Engineer: What is the target?

Analyst: It is a glycosyltransferase 2-like domain-containing protein from Sulfolobaceae, possibly just one domain of it. The binder is a 116-residue nanobody.

Engineer: The target sequence is: MVFISVIITAHDRKDYLMQAVDSVLNQTLPKTEYEVIVVKNFDEYTKELEKKGVKVIVTSDKELGKKIVLGAQEAKGDIISLLEDDDLFLPKKLEKIKKIFQKKR

The starting nanobody is: EVQLVESGGGLVQAGGSLRLSCAASGSVSNFEMEGWYRQAPGKQRVVVASITSDGSIEYSNSVKGRFTISRDNAKNTVYLQMNSLKPEDTAVYYCWLVGLDRLMYWGQGTQVTVSS

Folding the sequences together gives this model.
Amino acid sequence: MVFISVIITAHDRKDYLMQAVDSVLNQTLPKTEYEVIVVKNFDEYTKELEKKGVKVIVTSDKELGKKIVLGAQEAKGDIISLLEDDDLFLPKKLEKIKKIFQKKR
Amino acid sequence: EVQLVESGGGLVQAGGSLRLSCAASGSVSNFEMEGWYRQAPGKQRVVVASITSDGSIEYSNSVKGRFTISRDNAKNTVYLQMNSLKPEDTAVYYCWLVGLDRLMYWGQGTQVTVSS
Repeated sequence: MVFISVIITAHDRKDYLMQAVDSVLNQTLPKTEYEVIVVKNFDEYTKELEKKGVKVIVTSDKELGKKIVLGAQEAKGDIISLLEDDDLFLPKKLEKIKKIFQKKR
Repeated sequence: EVQLVESGGGLVQAGGSLRLSCAASGSVSNFEMEGWYRQAPGKQRVVVASITSDGSIEYSNSVKGRFTISRDNAKNTVYLQMNSLKPEDTAVYYCWLVGLDRLMYWGQGTQVTVSS
């Protein structure tokens, strides 16, 4: 079974983060087949994200590359997909990623 | 699609050195960043080194000063020079790459075993 980790990196724009997270939580791929990890340099929304089942990493690091590394260290997925907080996944994004990697097995 | 092949692992005594290579092939014309992670049996992966397309390099604290990441763009190959190896460095080492498609790829891994 292919398991996907989605790493969402966030900077200062709090309003964009929650809609990015919601786009990943509203995927056609069953929730048992992926996890969502948010890496952010601010503490706001941590409890709200955890209530949604999202793993949260708060860091003082502002650089995108460092946030990606921190998320990847906690990721358990066979596939790691990245999303910045000002962007959205279409509803079938994770389903399509799964199909690509299943064909290549 | 991206294929990554690691090589250079093996058995070495503590204090020794190894150089790992990772050749990338397939649809890998551009990268955001590359690196190495390691995973011992039953443990989480630990990212040990990264290099961005613009040349920015980061190391984990456990390997800083002992390991050096480098890239040969002409050969599409990333290297990990590992010096002053310790038994706790024993793991399967995987190279990884973040492509412009925003996906992280990794290879099959190469075993590094450091004996006391």

Numbering runs sequentially along each chain, with no antibody scheme. Where is the site?

Analyst: The nanobody's CDR3 pairs backbone to backbone with the target strand carrying I80 and L82, near the target's helical F101. CDR1, CDR2 and the framework meet the target helix bearing G65, K66, V69 and Q73. All structures and outcomes here are computed predictions about the interface, not measurements.

Engineer: One candidate makes the CDR3 changes R102Y, L103T and Y105F. R102 lies against target L82 and forms a salt bridge with E84, L103 touches target S81 and F101, and Y105 also meets F101. Does this improve or spoil binding?

Analyst: It is predicted to spoil it badly. No reliable pose emerges. Disturbing so much of the paired segment may be responsible, but the changes cannot be separated.

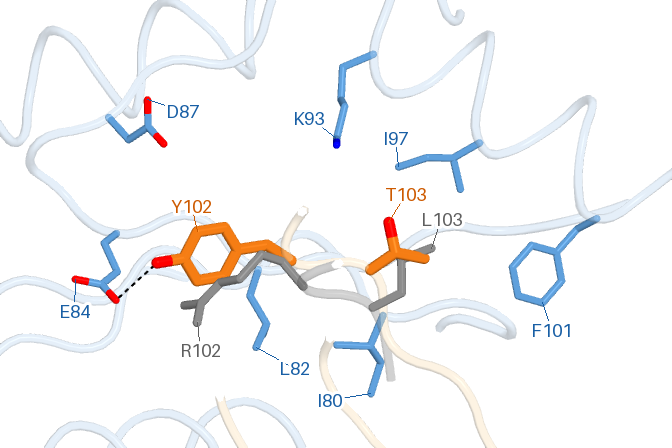
R102Y and L103T near target L82, E84 and F101, with old side chains gray, new ones orange and target residues blue. Throughout, dashed lines are the polar contacts of just the one model drawn; the discussion ignores those that don't recur across predictions.

Engineer: Do V98I and L103A make a weaker binder? V98 rests on target L82, and L103 on S81 and F101.

Analyst: Yes, much weaker in prediction, with no dependable placement. Alanine removes most of leucine's nonpolar surface, a plausible cost, though the bulkier I98 could contribute.

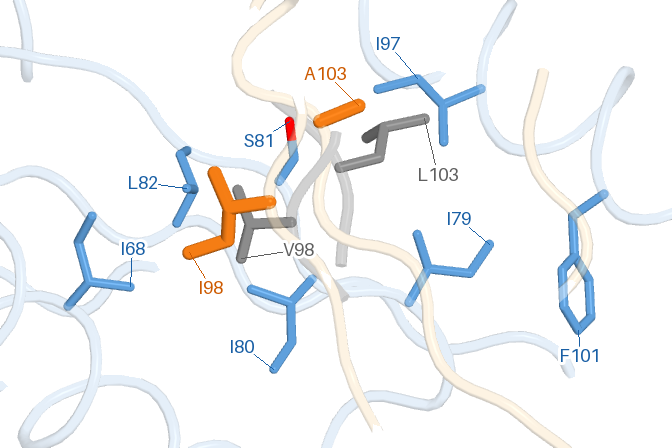
L103A and V98I near target S81, L82 and F101.

Engineer: Is binding impaired by E32K, L100A and R102N? E32 in CDR1 and L100 in CDR3 have no lasting partners, while R102 engages target L82 and E84.

Analyst: Not at all; predicted binding is enhanced, and this becomes the working design. N102 gives up the salt bridge but keeps the packing and backbone hydrogen bond with target L82. A100 stays clear, and K32 grazes target E84. Replacing a negative charge with a positive one near that acid may help, though no change is isolated.

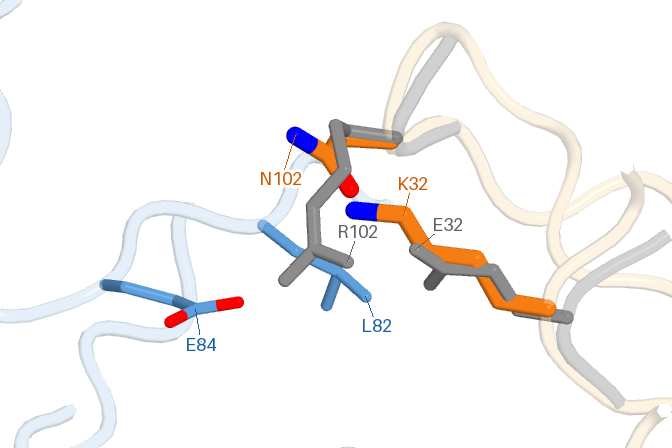
R102N and E32K beside target L82 and E84.

Engineer: After N102G, with S53G and E58D in CDR2, does it bind more or less avidly? S53 has no regular contact, E58 leans on target K66, and N102 on L82.

Analyst: Less avidly, the prediction suggests. G53 remains unengaged and D58 forms a salt bridge with target K66. G102 keeps its backbone bond but has no side chain to cover L82. That loss, or glycine's flexibility, may outweigh the bridge.

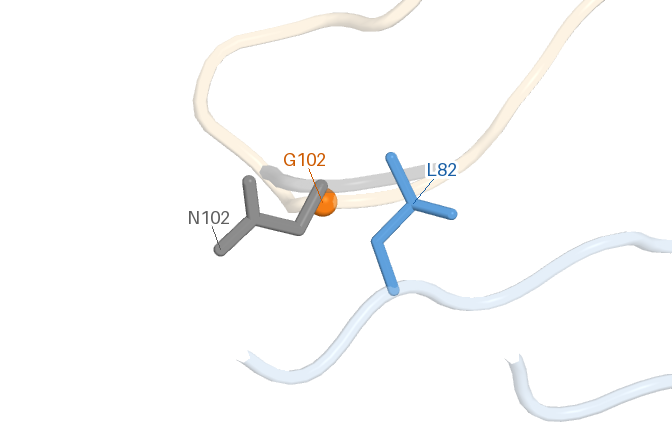
N102G beside target L82.

Engineer: Classify the effect of N102G with Y105F. N102 sits against target L82, and Y105 now only brushes target K104.

Analyst: Predicted binding is decreased. The nanobody shifts, F105 just reaches target F101, and G102 again loses the L82 packing. That shared loss casts suspicion on the glycine.

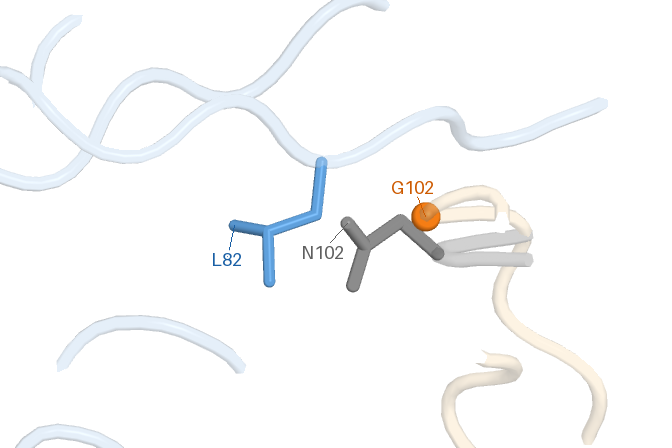
N102G and the target's L82.

Engineer: Do K32V, L103E and Y105P improve or spoil binding? K32 and Y105 skim target E84 and K104 respectively, and L103 lies on S81 and I97.

Analyst: They are expected to spoil it severely, leaving no credible pose. Glutamate brings charge to a largely nonpolar spot, and proline constrains the backbone beside the strand pairing; either could be costly.

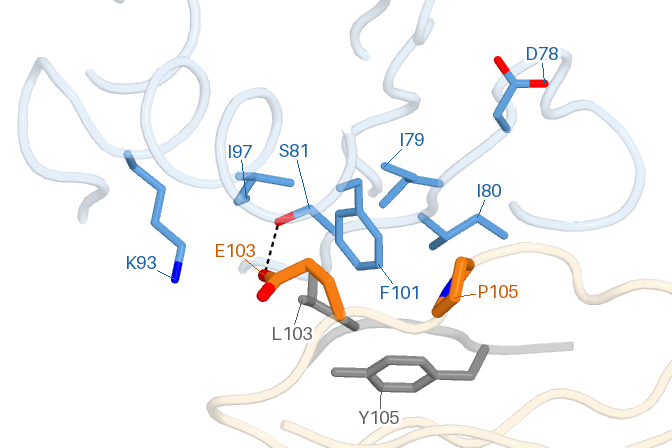
L103E and Y105P near target I79, S81, I97 and F101.

Engineer: Do N102R and M104L weaken it? N102 and M104 pack against target L82 and I80 respectively, and hydrogen-bond to their backbones.

Analyst: Yes, the model gives a weaker binder. Both backbone bonds survive, and L104 adds target I68. But R102 neither packs on L82 nor recovers its salt bridge, and the binder's V47 leaves target Q73. Those losses may explain it.

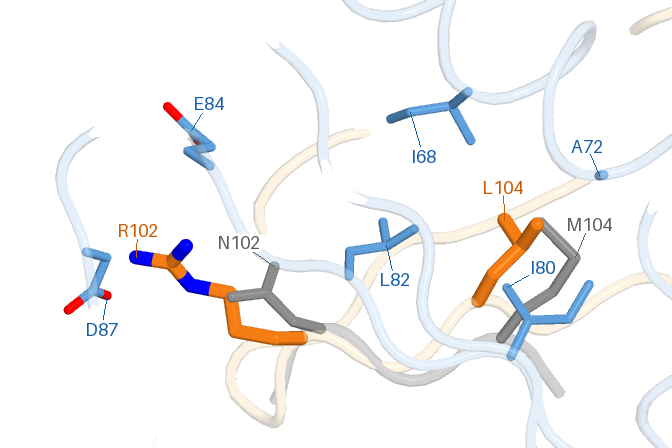
N102R and M104L near target I68, I80, L82 and E84.

Engineer: Is binding impaired by N102G, L103P and Y105F? The old residues meet target L82, S81 and I97, and, faintly, K104.

Analyst: Yes, heavily impaired in prediction, with no trustworthy pose. The candidate with only N102G and Y105F still docked, so L103P accounts for the further damage. Proline probably distorts the paired strand as well as removing leucine's packing.

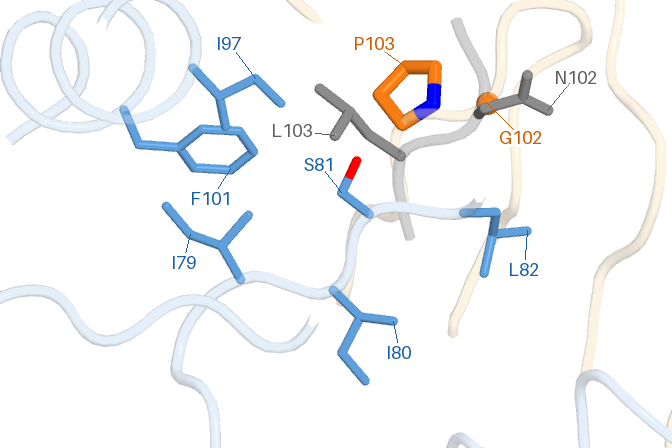
L103P and N102G, overlaid on the working design's pose, near target S81, L82 and I97.

Engineer: After D54N, E58D, W96L and Y105F, is binding more or less avid? D54 in CDR2 has no steady partner and E58 rests on target K66. In CDR3, W96 and Y105 hardly reach target V69 and K104.

Analyst: More avid, by prediction, so this is the new working design. The pose shifts. N54 hydrogen-bonds to target E63, which aspartate would tend to repel, and D58 pairs with K66. L96 meets target I80, and F105 settles on I79 and F101. The binder's K32 gains target L64 and I68, and its E1 bridges to K104. Better charge matching and nonpolar fit may both contribute.

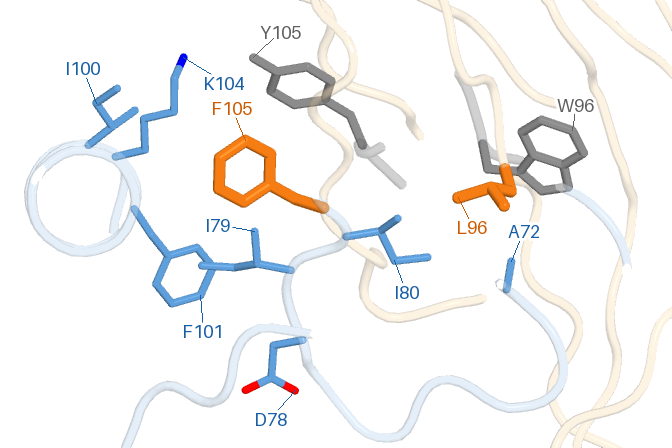
Y105F and W96L near target A72, I79, I80 and F101.

Engineer: Classify L96I with M104I. L96 touches target I80, and M104 bonds to that residue's backbone.

Analyst: Predicted binding is sharply decreased. I104 keeps the bond and packs against target I80, but I96 only grazes A72. The binder's K32 loses its packing and E1 its salt bridge. Isoleucine branches next to the backbone, which may fit poorly at either position.

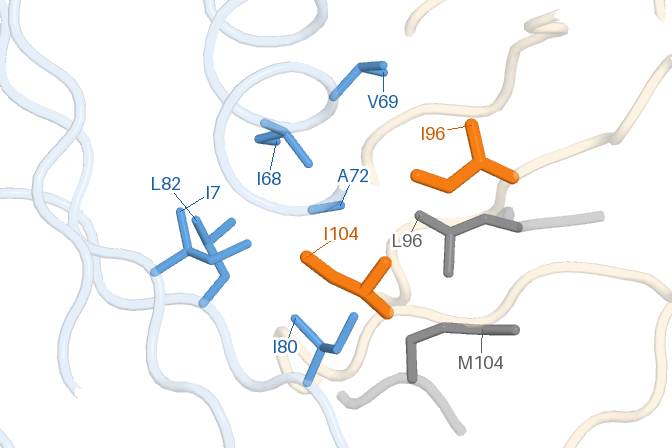
M104I and L96I near target I68, A72 and I80.

Engineer: Do S56F, N102M and F105E improve or spoil binding? S56 in CDR2 hydrogen-bonds to target E63, N102 holds L82, and F105 covers I79 and F101.

Analyst: They greatly spoil modelled binding, and no convincing complex forms. Likely liabilities are the loss of serine's hydroxyl and a charge placed on a hydrophobic patch; methionine's part is unclear.

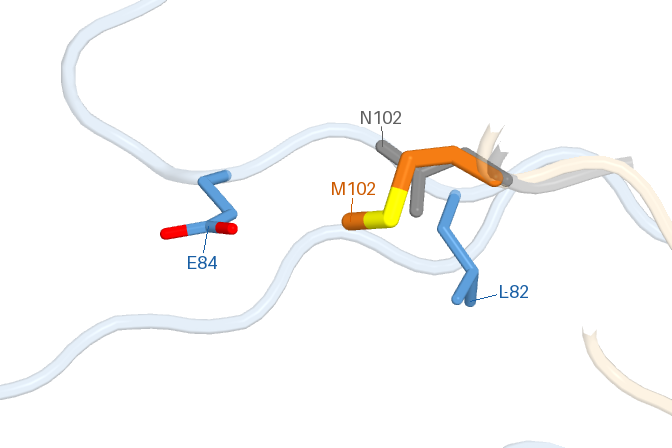
N102M beside target L82 and E84.

Engineer: Do T52N and L103I make it weaker? T52 in CDR2 hydrogen-bonds to target E63 and touches G65, while L103 contacts I97.

Analyst: Yes, far weaker in prediction. I103 still meets target I97, but N52 disengages, the pose moves and the binder's K32 leaves target L64 and I68. Losing threonine's hold is a plausible cause, though isoleucine isn't cleared.

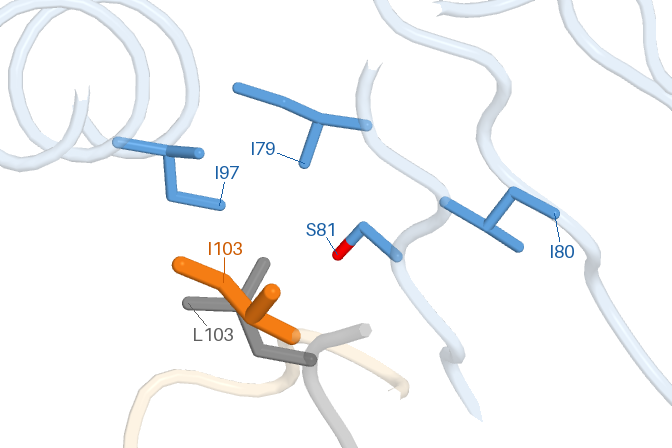
L103I near target S81 and I97.

Engineer: Is binding impaired by M33A and E34T in CDR1? M33 spans target G65, I68 and V69, and E34 has no consistent contact.

Analyst: No, computed binding is enhanced, and the working design takes both changes. A33 retains target G65 and I68, while T34 stays unengaged. The binder's T52 gains target K66, F105 gains I100, and L96 trades I80 for A72. The smaller side chains may let the helix seat better.

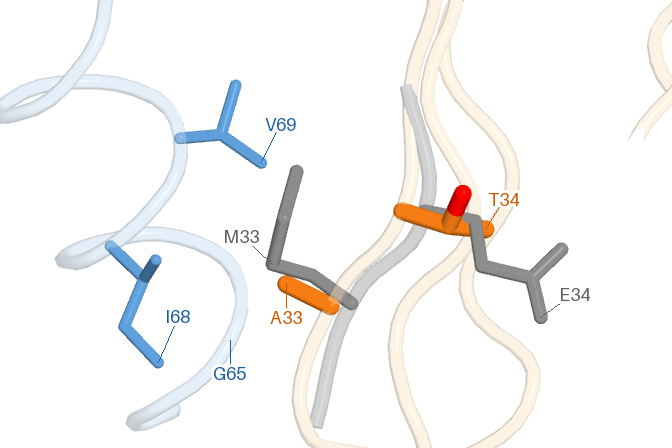
M33A and E34T near target G65, I68 and V69.

Engineer: After N54G and N102G, does it bind more or less avidly? N54 packs against and hydrogen-bonds to target E63, as N102 does with L82.

Analyst: Much less avidly, according to the model. Both glycines make backbone hydrogen bonds, but the packing disappears, and the binder's F105 loses target I100. Backbone bonding alone seems insufficient.

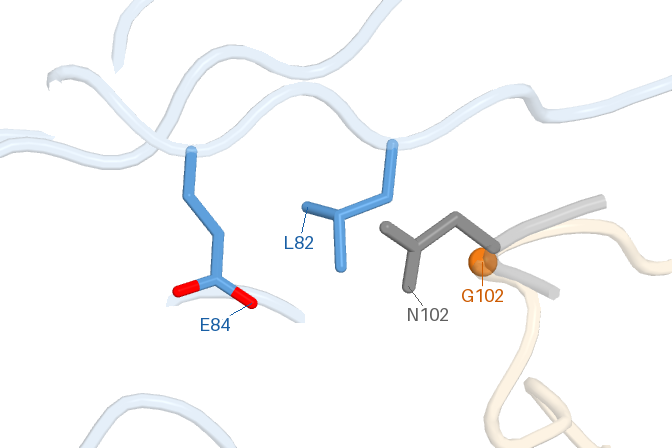
N102G near target L82 and E84.

Engineer: Classify L96Y, M104I and F105R. L96 contacts target V69 and A72, M104 holds I80, and F105 lies on I79, I100 and F101.

Analyst: Predicted binding is greatly decreased. I104 keeps target I80 and adds I68, but Y96 keeps only V69 and R105 finds no stable partner. The pose shifts, bringing the binder's D58 near target E63, a like charge. Abandoning the hydrophobic patch probably contributes.

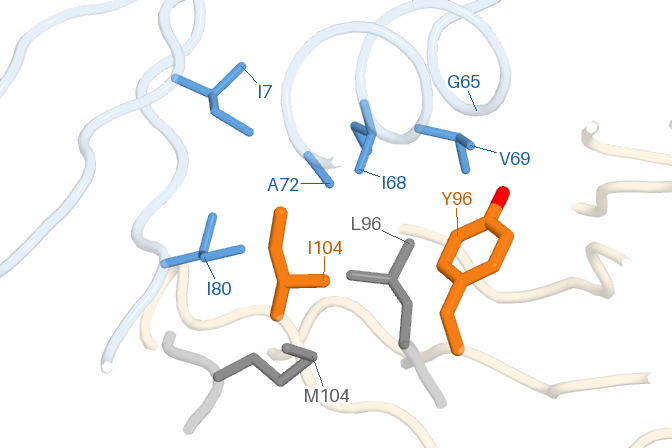
M104I and L96Y near target I68, V69, A72 and I80.

Engineer: Do K32E and L96W improve or spoil binding? K32 rests on target L64 and I68 and now forms a salt bridge with E84; L96 meets V69 and A72.

Analyst: They spoil it markedly in prediction. E32 faces target E84, turning attraction into likely repulsion. W96 spreads over target G65, I68 and V69, perhaps crowding out the binder's A33, which loses its contacts.

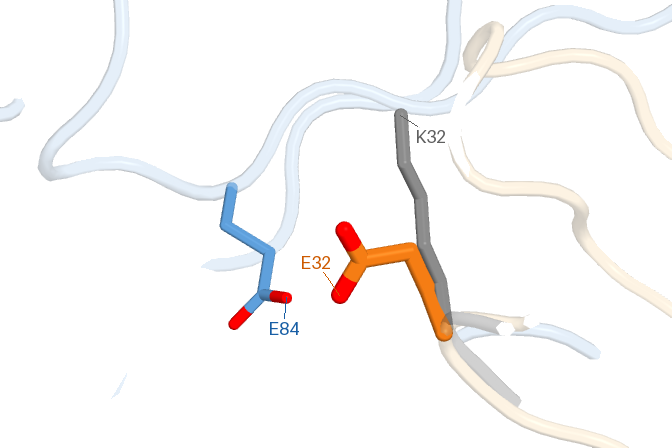
K32E beside target E84, with the two designs superimposed.

Engineer: Do S50E, T52L and S56N in CDR2 weaken it? S50 touches target V69, T52 and S56 hydrogen-bond to E63, and T52 also contacts G65 and K66.

Analyst: Yes, it is expected to be much weaker. The nanobody shifts, E50 bonds to the backbone of target G65, L52 merely brushes L64, and N56 disengages. Small hydroxyl side chains seem better suited to this end of the helix.

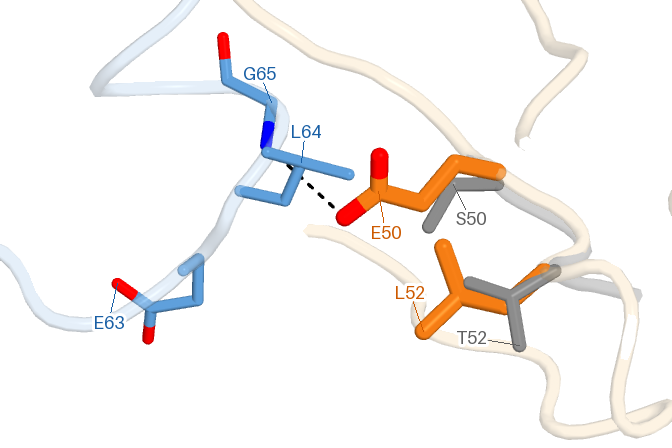
T52L and S50E near target E63, L64 and G65, with the two designs superimposed.

Engineer: Is binding impaired by K32L, T52W, N54R and L96W? K32 engages target L64, I68 and E84, T52 and N54 bond to E63, and L96 meets V69 and A72.

Analyst: Yes, the predicted impairment is large. L32 and R54 lose touch as the pose moves. Both tryptophans lie on target G65 and I68, and the binder's A33 loses them. Added bulk apparently cannot replace the polar contacts.

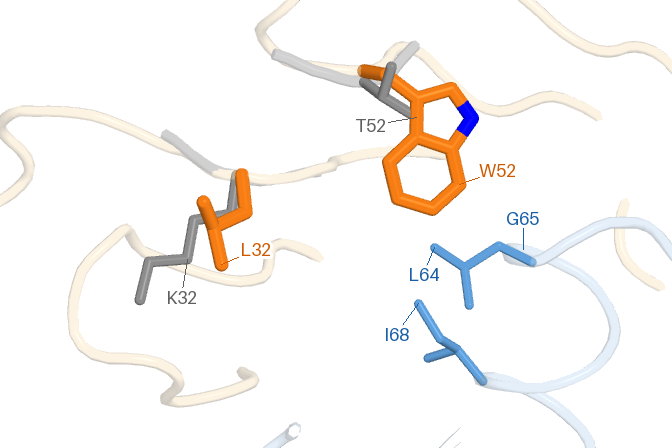
T52W and K32L near target L64, G65 and I68, with the two designs superimposed.

Engineer: Which design is best overall?

Analyst: The working design, carrying E32K, M33A, E34T, D54N, E58D, W96L, L100A, R102N and Y105F. It is predicted to bind far better than the start, with a confidently modelled interface.

Its sequence is: EVQLVESGGGLVQAGGSLRLSCAASGSVSNFKATGWYRQAPGKQRVVVASITSNGSIDYSNSVKGRFTISRDNAKNTVYLQMNSLKPEDTAVYYCLLVGADNLMFWGQGTQVTVSS

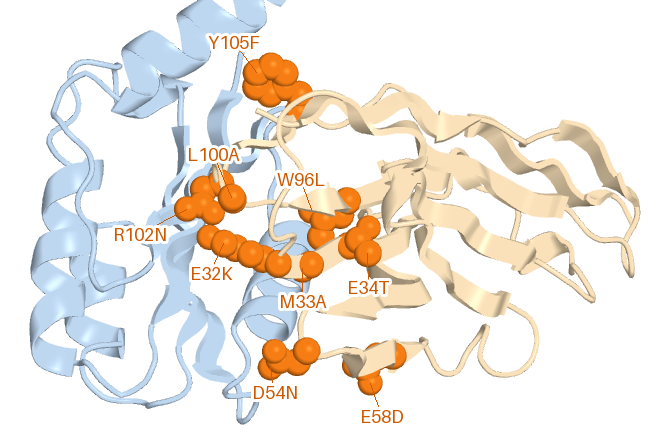
The whole final complex, with the target pale blue, the binder pale orange and side chains that differ from the start as orange spheres.

Engineer: What does this target want from a binder?

Analyst: The predictions favor a CDR3 paired with the target strand: N102 against L82, M104 against I80, and the framework's W106 continuing to D78. They favor leucine at binder position 103 for target S81 and I97, and phenylalanine at 105 for I79, I100 and F101.

Along the target helix, they favor a small A33 and a moderately sized L96, with the binder's framework Y37 and V47 around target V69 and Q73. The binder's T52, N54 and S56 supply hydrogen bonds to target E63, while its D58, K32 and E1 complement target K66, E84 and K104.

They disfavor glycine at binder position 102, replacing L103, charge at 105, an acid at 32, and bulky residues at 52 or 96. Since the changes came in groups, most of these single-position preferences remain inferences.